# Reading a nanobody interface on Cas2

The surface covered here is mostly a set of β-strands, where leucines, a valine and a methionine lie among polar and charged side chains, with loops and a short arginine-bearing helix alongside. It belongs to the CRISPR-associated endonuclease Cas2 from *Sphaerotilus*, and the binder is a 121-residue nanobody.

Target sequence: MKPRLWTLSYDISTPRRLRRVAKLAELHGERVQKSLFLCMLAHDAVTALHQRLDDTMDPDDDRALLRPICRACRNATRTQGEGGHPERQEPFWII

Starting nanobody: QVQLVETGGGLVQPGGSLRLSCAASGFTFSIYFSGWARQVPGKGLEWVSYIFGGLPPKYQDSVKGRFTISRDNAKSTVYLQMNSLKPEDTAVYYCATVDVDEETNGLRLSWGQGTQVTVSS

Predicted structure:
Amino acid sequence: MKPRLWTLSYDISTPRRLRRVAKLAELHGERVQKSLFLCMLAHDAVTALHQRLDDTMDPDDDRALLRPICRACRNATRTQGEGGHPERQEPFWII
Amino acid sequence: QVQLVETGGGLVQPGGSLRLSCAASGFTFSIYFSGWARQVPGKGLEWVSYIFGGLPPKYQDSVKGRFTISRDNAKSTVYLQMNSLKPEDTAVYYCATVDVDEETNGLRLSWGQGTQVTVSS
């Protein structure tokens, strides 16, 4: 089970759920900006984090994006210009 | 853009030591993430050791106690001291950093070109 770098960003509508989401994010990663975290996650940890976020968030009012950072992105500057999809090897989801 | 140059690889006997260096240029040295990954023949790329923000260094279980990662912010350089090397440590070692792209405010992962480490009699 190999961990990988992921980003977690979110937009949470209420202070209560915001605090809960922020605490979940702090357990898994390092804050880079307000509501943006860098996380080192193994595959099973990604699944668990996704479930915990889903249990905490309101799907009508809240958003979260958990995306892998591309391991092969030494050449990915061109991929950024090709549609903004830097990762092709890992699944990601949007809540 | 950041440029990363790895040095310090080579051929060494089992039980030997090597020190890898990764010098960063072209921007302020990253404060969010610096690390070493390796490509073992016949396996995928795996993280070996990394420094995550202000947290203590992390190590893959197979290298704990043998490898030490460190960082010199004045020289914009991250190091990997590898002791008690084993044939299983044979790989191309890559350093990596994450910074914020000032133009997009997004996260940017940069990789070096790699340095070969071979542990063999």

Every structure and binding effect described here is computed, and none is measured. Residues are numbered sequentially along each chain, without an antibody scheme. All mutations are in the nanobody, and each design is compared with the parent sequence, the best one found up to that point.

## CDR2 and the edge of the site

The first design is Gly54Asp + Asp101Asn. Gly54, in CDR2, only grazes the target's Glu30, and Asp101, in CDR3, makes no lasting contact. The computed call is that binding is flat. Neither new residue settles against Cas2, which probably explains the indifference, and the parent stays.

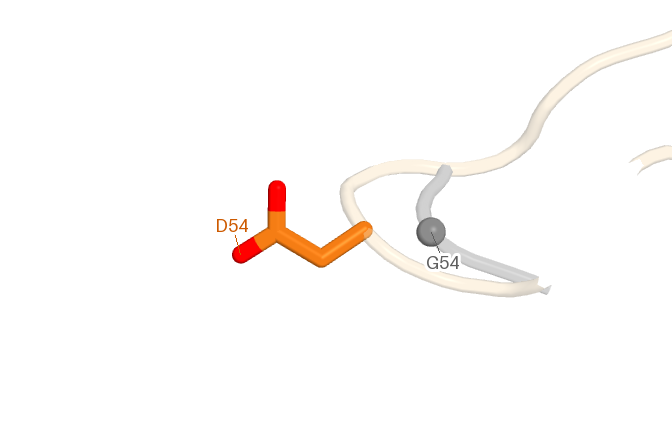
Gly54Asp, with no target residue near enough to draw; close-ups show old side chains in gray, new ones in orange and target residues in blue. Dashes in these pictures mark polar contacts in a single prediction; the text counts only contacts that most of the models share.

Gly53 likewise just brushes the target's Glu30. If Gly53Leu is introduced, the predicted verdict is impairment. The variant has no reliable bound arrangement, so there are no new contacts to read. Glycine allows backbone angles that leucine disfavors, and the loop in its present form may depend on them.

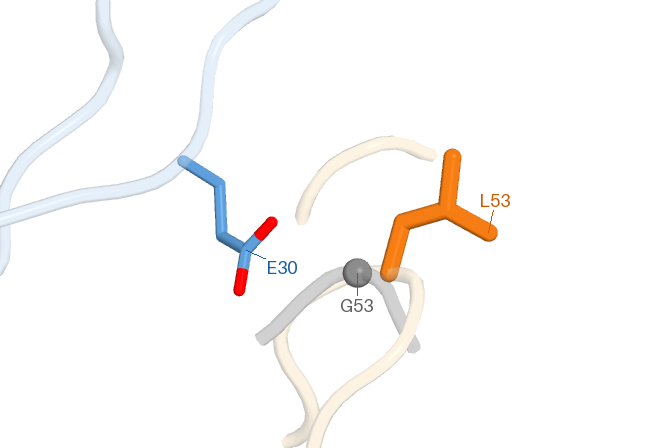
Gly53Leu beside the target's Glu30.

## CDR1 over Leu5 and Met40 of Cas2

Phe33Ser changes a CDR1 ring that rests on the target's Leu5 and Met40. Versus the parent sequence, this variant is probably the weaker binder. The model cannot place it with confidence. A small, polar serine would leave those hydrophobic side chains poorly covered.

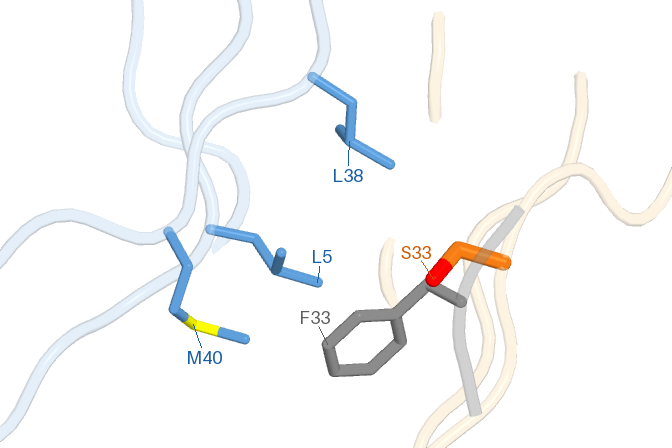
Phe33Ser with the target's Leu5, Leu38 and Met40.

Phe33Asn replaces the same ring with an amide. Predicted binding worsens, again without a dependable pose. Asparagine is larger than serine, but this patch offers it little to hydrogen-bond with. Together, the two results suggest that the position needs nonpolar bulk, and Phe33 stays.

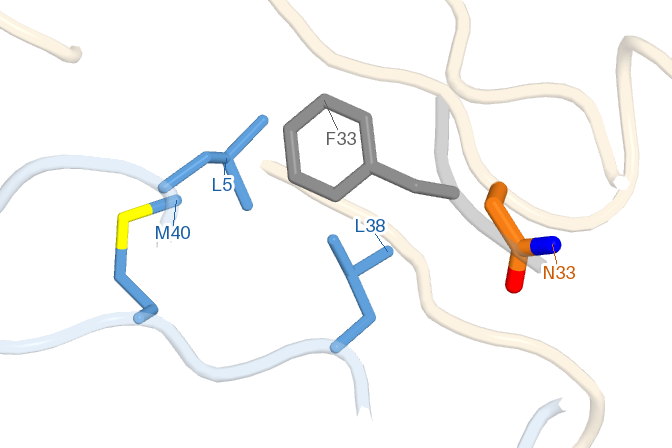
Phe33Asn, laid onto the parent's pose, with the target's Leu5, Leu38 and Met40.

## CDR3 and CDR2 across the strands

In Leu55Pro + Leu107Glu, the old Leu55 hardly reaches the target's Glu30, while Leu107 of CDR3 lies against the target's Thr7, Val32, Leu36 and Leu38. The computed call is that binding is down, and no convincing complex emerges. Burying a carboxylate among nonpolar groups is costly, but proline could also distort CDR2, so the blame cannot be assigned.

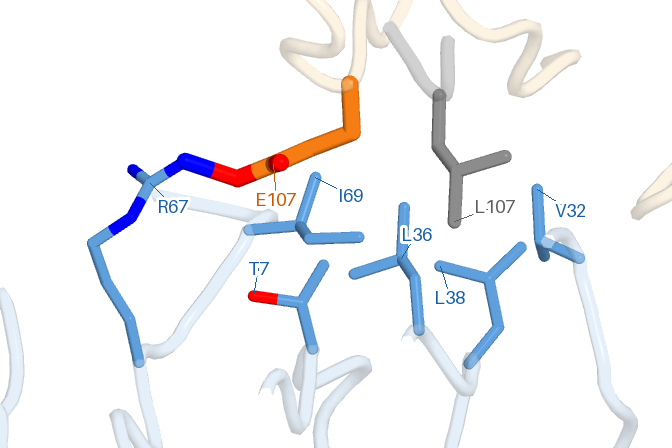
Leu107Glu among the target's Thr7, Val32, Leu36, Leu38, Arg67 and Ile69.

Leu109, also in CDR3, sits against the target's Leu5 and Ile69. With Leu109Trp, the expected verdict is impairment. The binding position becomes uncertain. Tryptophan is hydrophobic too, but its rigid double ring may be too large for this space.

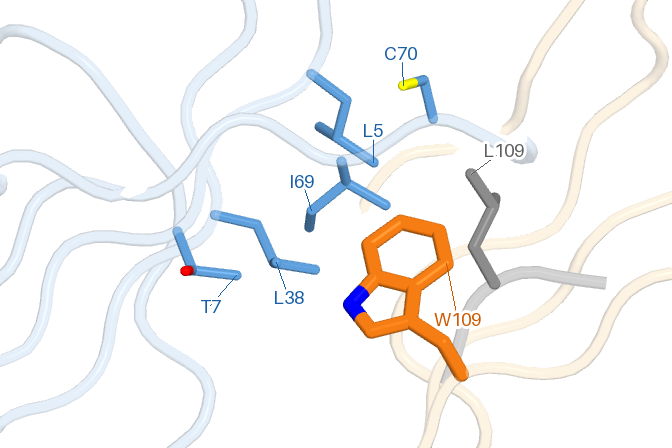
Leu109Trp near the target's Leu5, Thr7, Leu38 and Ile69.

Asp101Asn + Thr104Leu alters two CDR3 residues with no persistent hold on Cas2. The variant is probably about as good a binder as the parent, which is retained. Neither replacement engages the target, and the nanobody's Glu46 loses contact with the target's Lys2 at little apparent cost. Added hydrophobicity presumably needs a surface to cover before it helps.

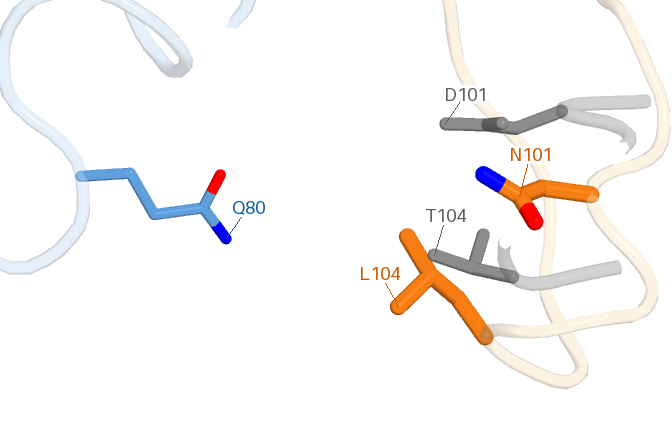
Thr104Leu + Asp101Asn, with the target's Gln80.

Tyr50Met changes a CDR2 ring that leans on the target's Met40. Modelled binding worsens, and no well-defined pose is found. A flexible methionine may be a poor substitute for a flat aromatic face, which pairs well with the target residue's sulfur.

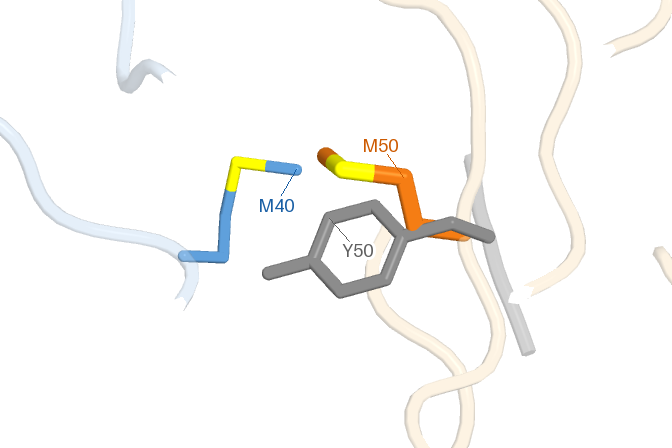
Tyr50Met next to the target's Met40.

Tyr50Phe + Leu107Met makes conservative changes to the residue on the target's Met40 and the one spanning its Thr7, Val32, Leu36 and Leu38. The computed call is that binding is down, with no trustworthy placement. The missing hydroxyl, the loss of leucine's branched shape, or both could be responsible. The parent is still the starting sequence.

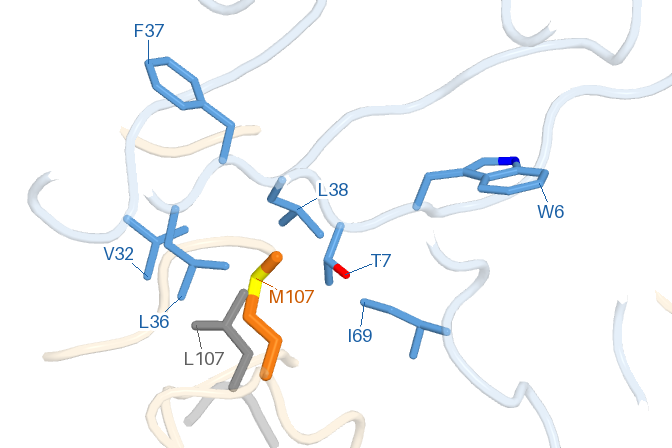
Leu107Met with target residues including Thr7, Val32, Leu36 and Leu38.

## Around Glu30 and Ile69 of Cas2

Gly54Arg + Pro56Gly changes the glycine that skims the target's Glu30 and a proline with no regular partner. If this pair is introduced, the predicted verdict is improvement, and the design becomes the parent. Arg54 forms a backbone hydrogen bond to Glu30, while Gly56 stays out of contact.

The nanobody also shifts. Its Phe33 reaches the target's Leu38 and its Trp111 the target's Cys73, while its Leu45 gives up a backbone hydrogen bond to the target's Lys2. A positive charge suits the neighborhood of a glutamate, and removing proline may let the loop reshape, but this design cannot separate the two effects.

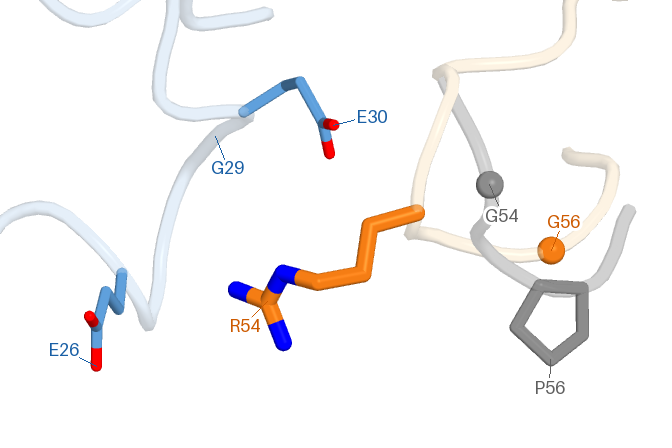
Gly54Arg + Pro56Gly near the target's Glu26, Gly29 and Glu30.

Gly53Leu now returns in the new parent, where Gly53 still makes only glancing contact with the target's Glu30. The variant is probably the stronger binder, and it is carried forward. Leu53 and Leu55 both gain backbone hydrogen bonds to Glu30, although the nanobody's Phe52 lets go of the target's Leu5, Cys39 and Met40.

The same mutation was unfavorable earlier, so its value depends on its neighbors. With Arg54 and Gly56 present, the loop may accommodate leucine in a shape that presents its backbone to the glutamate.

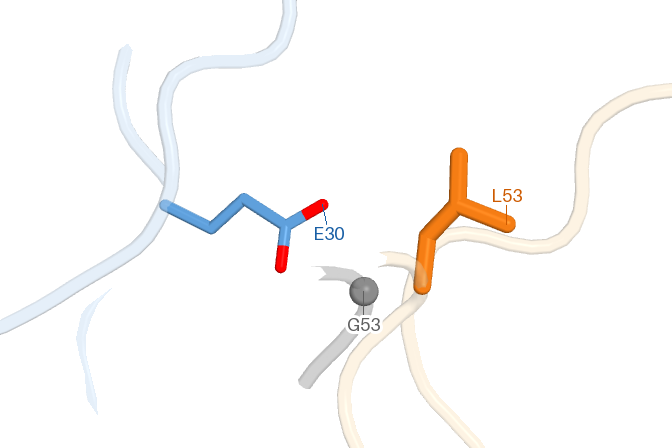
Gly53Leu in the altered CDR2, with the target's Glu30.

Next comes Leu55Ser + Leu109Tyr. Leu55 now lies against the target's Glu30 as well as bonding to it, and Leu109 touches the target's Ile69. Predicted binding worsens, so the parent stays. Ser55 scarcely meets Glu30, and Tyr109 keeps the Ile69 contact.

The nanobody moves, bringing its Phe52 onto the target's Leu5 and its Tyr94 onto the target's Arg71, but pulling both Phe33 and Leu107 off the target's Leu38. A large ring at 109 may push it out of place, which would fit the tryptophan result, though the serine could contribute.

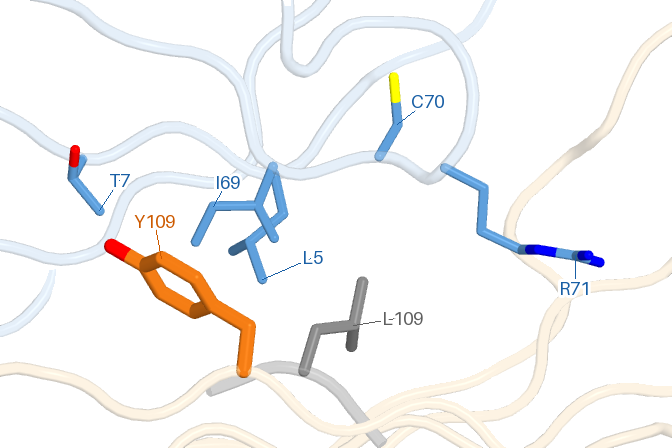
Leu109Tyr near the target's Leu5, Thr7, Ile69 and Arg71.

Arg54Gly + Gly106Ser pairs a reversion with a change at a CDR3 glycine that has no stable contact. In this parent, Arg54 rests on the target's Glu30, forms a salt bridge and a backbone hydrogen bond with it, and also bonds to the backbone of the target's Arg31. The computed call is that binding is down, and the parent is kept.

Gly54 retains only the backbone bond to Glu30, and Ser106 finds no partner. Leu55 loses its own bond to the glutamate, while Phe52 regains the target's Met40. The missing arginine side chain is the likeliest cause, though it is not tested alone.

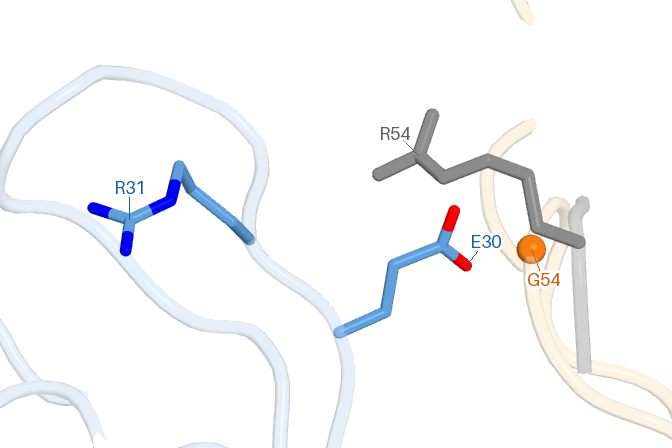
Arg54Gly with the target's Glu30 and Arg31.

## Around Val32, Gln33 and Arg74 of Cas2

Leu55Gly + Val100Tyr changes the leucine that touches and bonds to the target's Glu30, plus a CDR3 valine at the fringe of the target's Val32. The expected verdict is improvement, and this becomes the parent. Gly55 largely withdraws from Glu30, whereas Tyr100 lies against the target's Gln33 and hydrogen-bonds to it.

The longer side chain plausibly reaches surface that valine could not, although the glycine may also relax CDR2. Leu55's contacts seem dispensable here, which points further toward Tyr109 as the problem in Leu55Ser + Leu109Tyr.

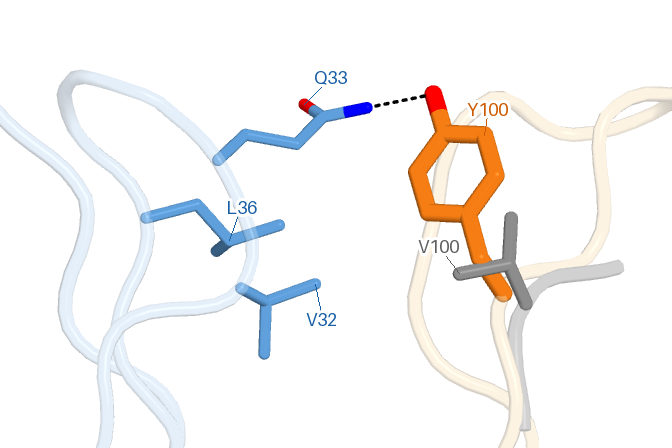
Val100Tyr with the target's Val32, Gln33 and Leu36.

Lys58Gln + Gly106Glu changes a CDR2 and a CDR3 residue, neither in sustained contact with Cas2. Versus the parent, this variant is probably the stronger binder, and both mutations are kept. Gln58 remains unengaged, and Glu106 only brushes the target's Arg74. Tyr100 trades its hydrogen bond to the target's Gln33 for contact with the target's Val32 and Leu36.

Both mutations make the nanobody more negative, which might suit the target's nearby arginines, but the contacts do not clearly explain the gain.

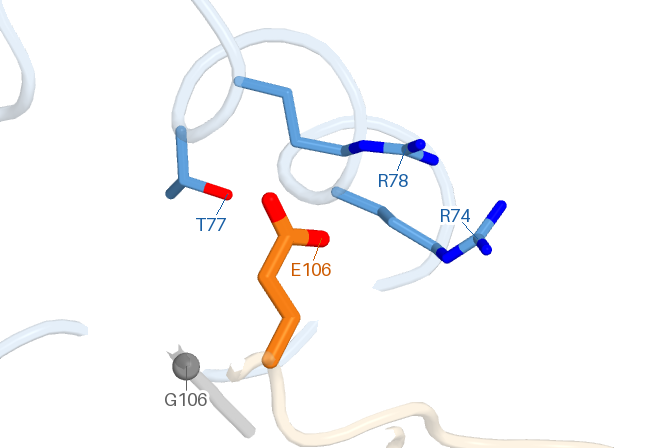
Gly106Glu near the target's Arg74, Thr77 and Arg78.

In Tyr32Leu + Leu53Tyr, the old Tyr32 of CDR1 covers the target's Val32, and Leu53 makes its backbone hydrogen bond to the target's Glu30. Predicted binding worsens sharply, and neither mutation is kept. Leu32 still reaches Val32, but Tyr53 loses the bond and barely meets Glu30.

CDR3 loosens too: Tyr100 leaves the target's Leu36, and Leu107 leaves its Thr7 and Leu36. Either mutation might disturb how the loops support one another.

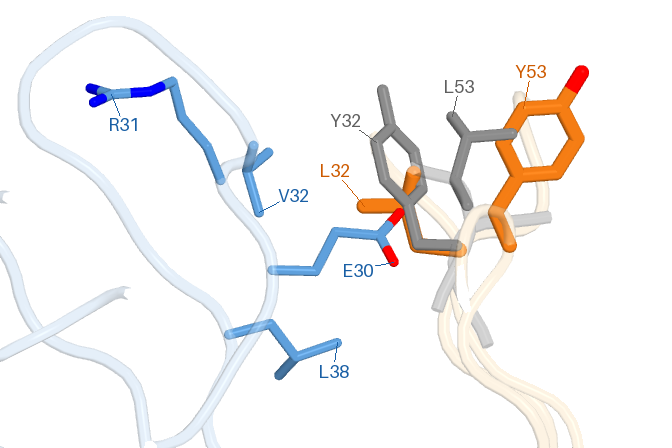
Tyr32Leu + Leu53Tyr with the target's Glu30, Arg31, Val32 and Leu38.

## The interface as a whole

The best design carries Gly53Leu + Gly54Arg + Leu55Gly + Pro56Gly + Lys58Gln + Val100Tyr + Gly106Glu. It is predicted to bind far better than the starting nanobody, and its interface is modelled with confidence.

Final nanobody: QVQLVETGGGLVQPGGSLRLSCAASGFTFSIYFSGWARQVPGKGLEWVSYIFLRGGPQYQDSVKGRFTISRDNAKSTVYLQMNSLKPEDTAVYYCATVDYDEETNELRLSWGQGTQVTVSS

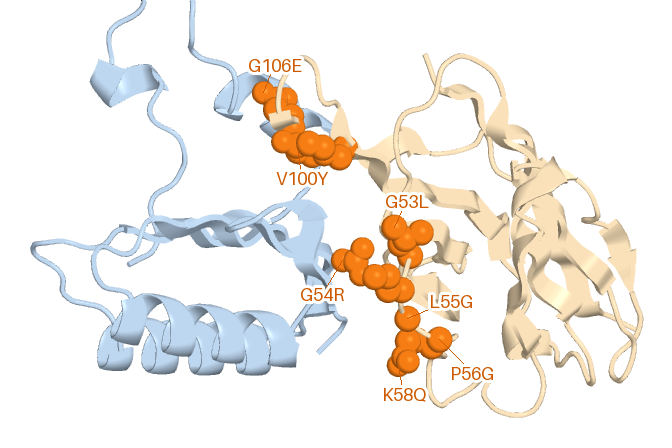
The final complex, with the target in pale blue, the nanobody in pale orange and side chains that differ from the start as orange spheres.

The predictions favor a closely fitted hydrophobic center. The nanobody's aromatic Phe33, Trp47, Tyr50 and Phe52 surround the target's Met40. Its Leu107 spans the target's Thr7, Val32, Leu36 and Leu38, and its Leu109 meets the target's Ile69. Tyrosines at 32 and 100 cover the target's Val32, with Tyr100 extending to Gln33 and Leu36 of Cas2.

At the edge, the predictions favor a CDR2 that grips the target's Glu30 through the backbone at 53 and 54 and through a positive arginine at 54. Leucine at 53 helps only after the loop has acquired Arg54 and Gly56.

They disfavor small polar residues at 33, methionine at 50 and large rings at 109. Replacing Leu107 and combining Leu32 with Tyr53 also look risky, though that evidence comes from paired mutations. The changes tried at 101 and 104, which make no steady contact with Cas2, bring no predicted gain.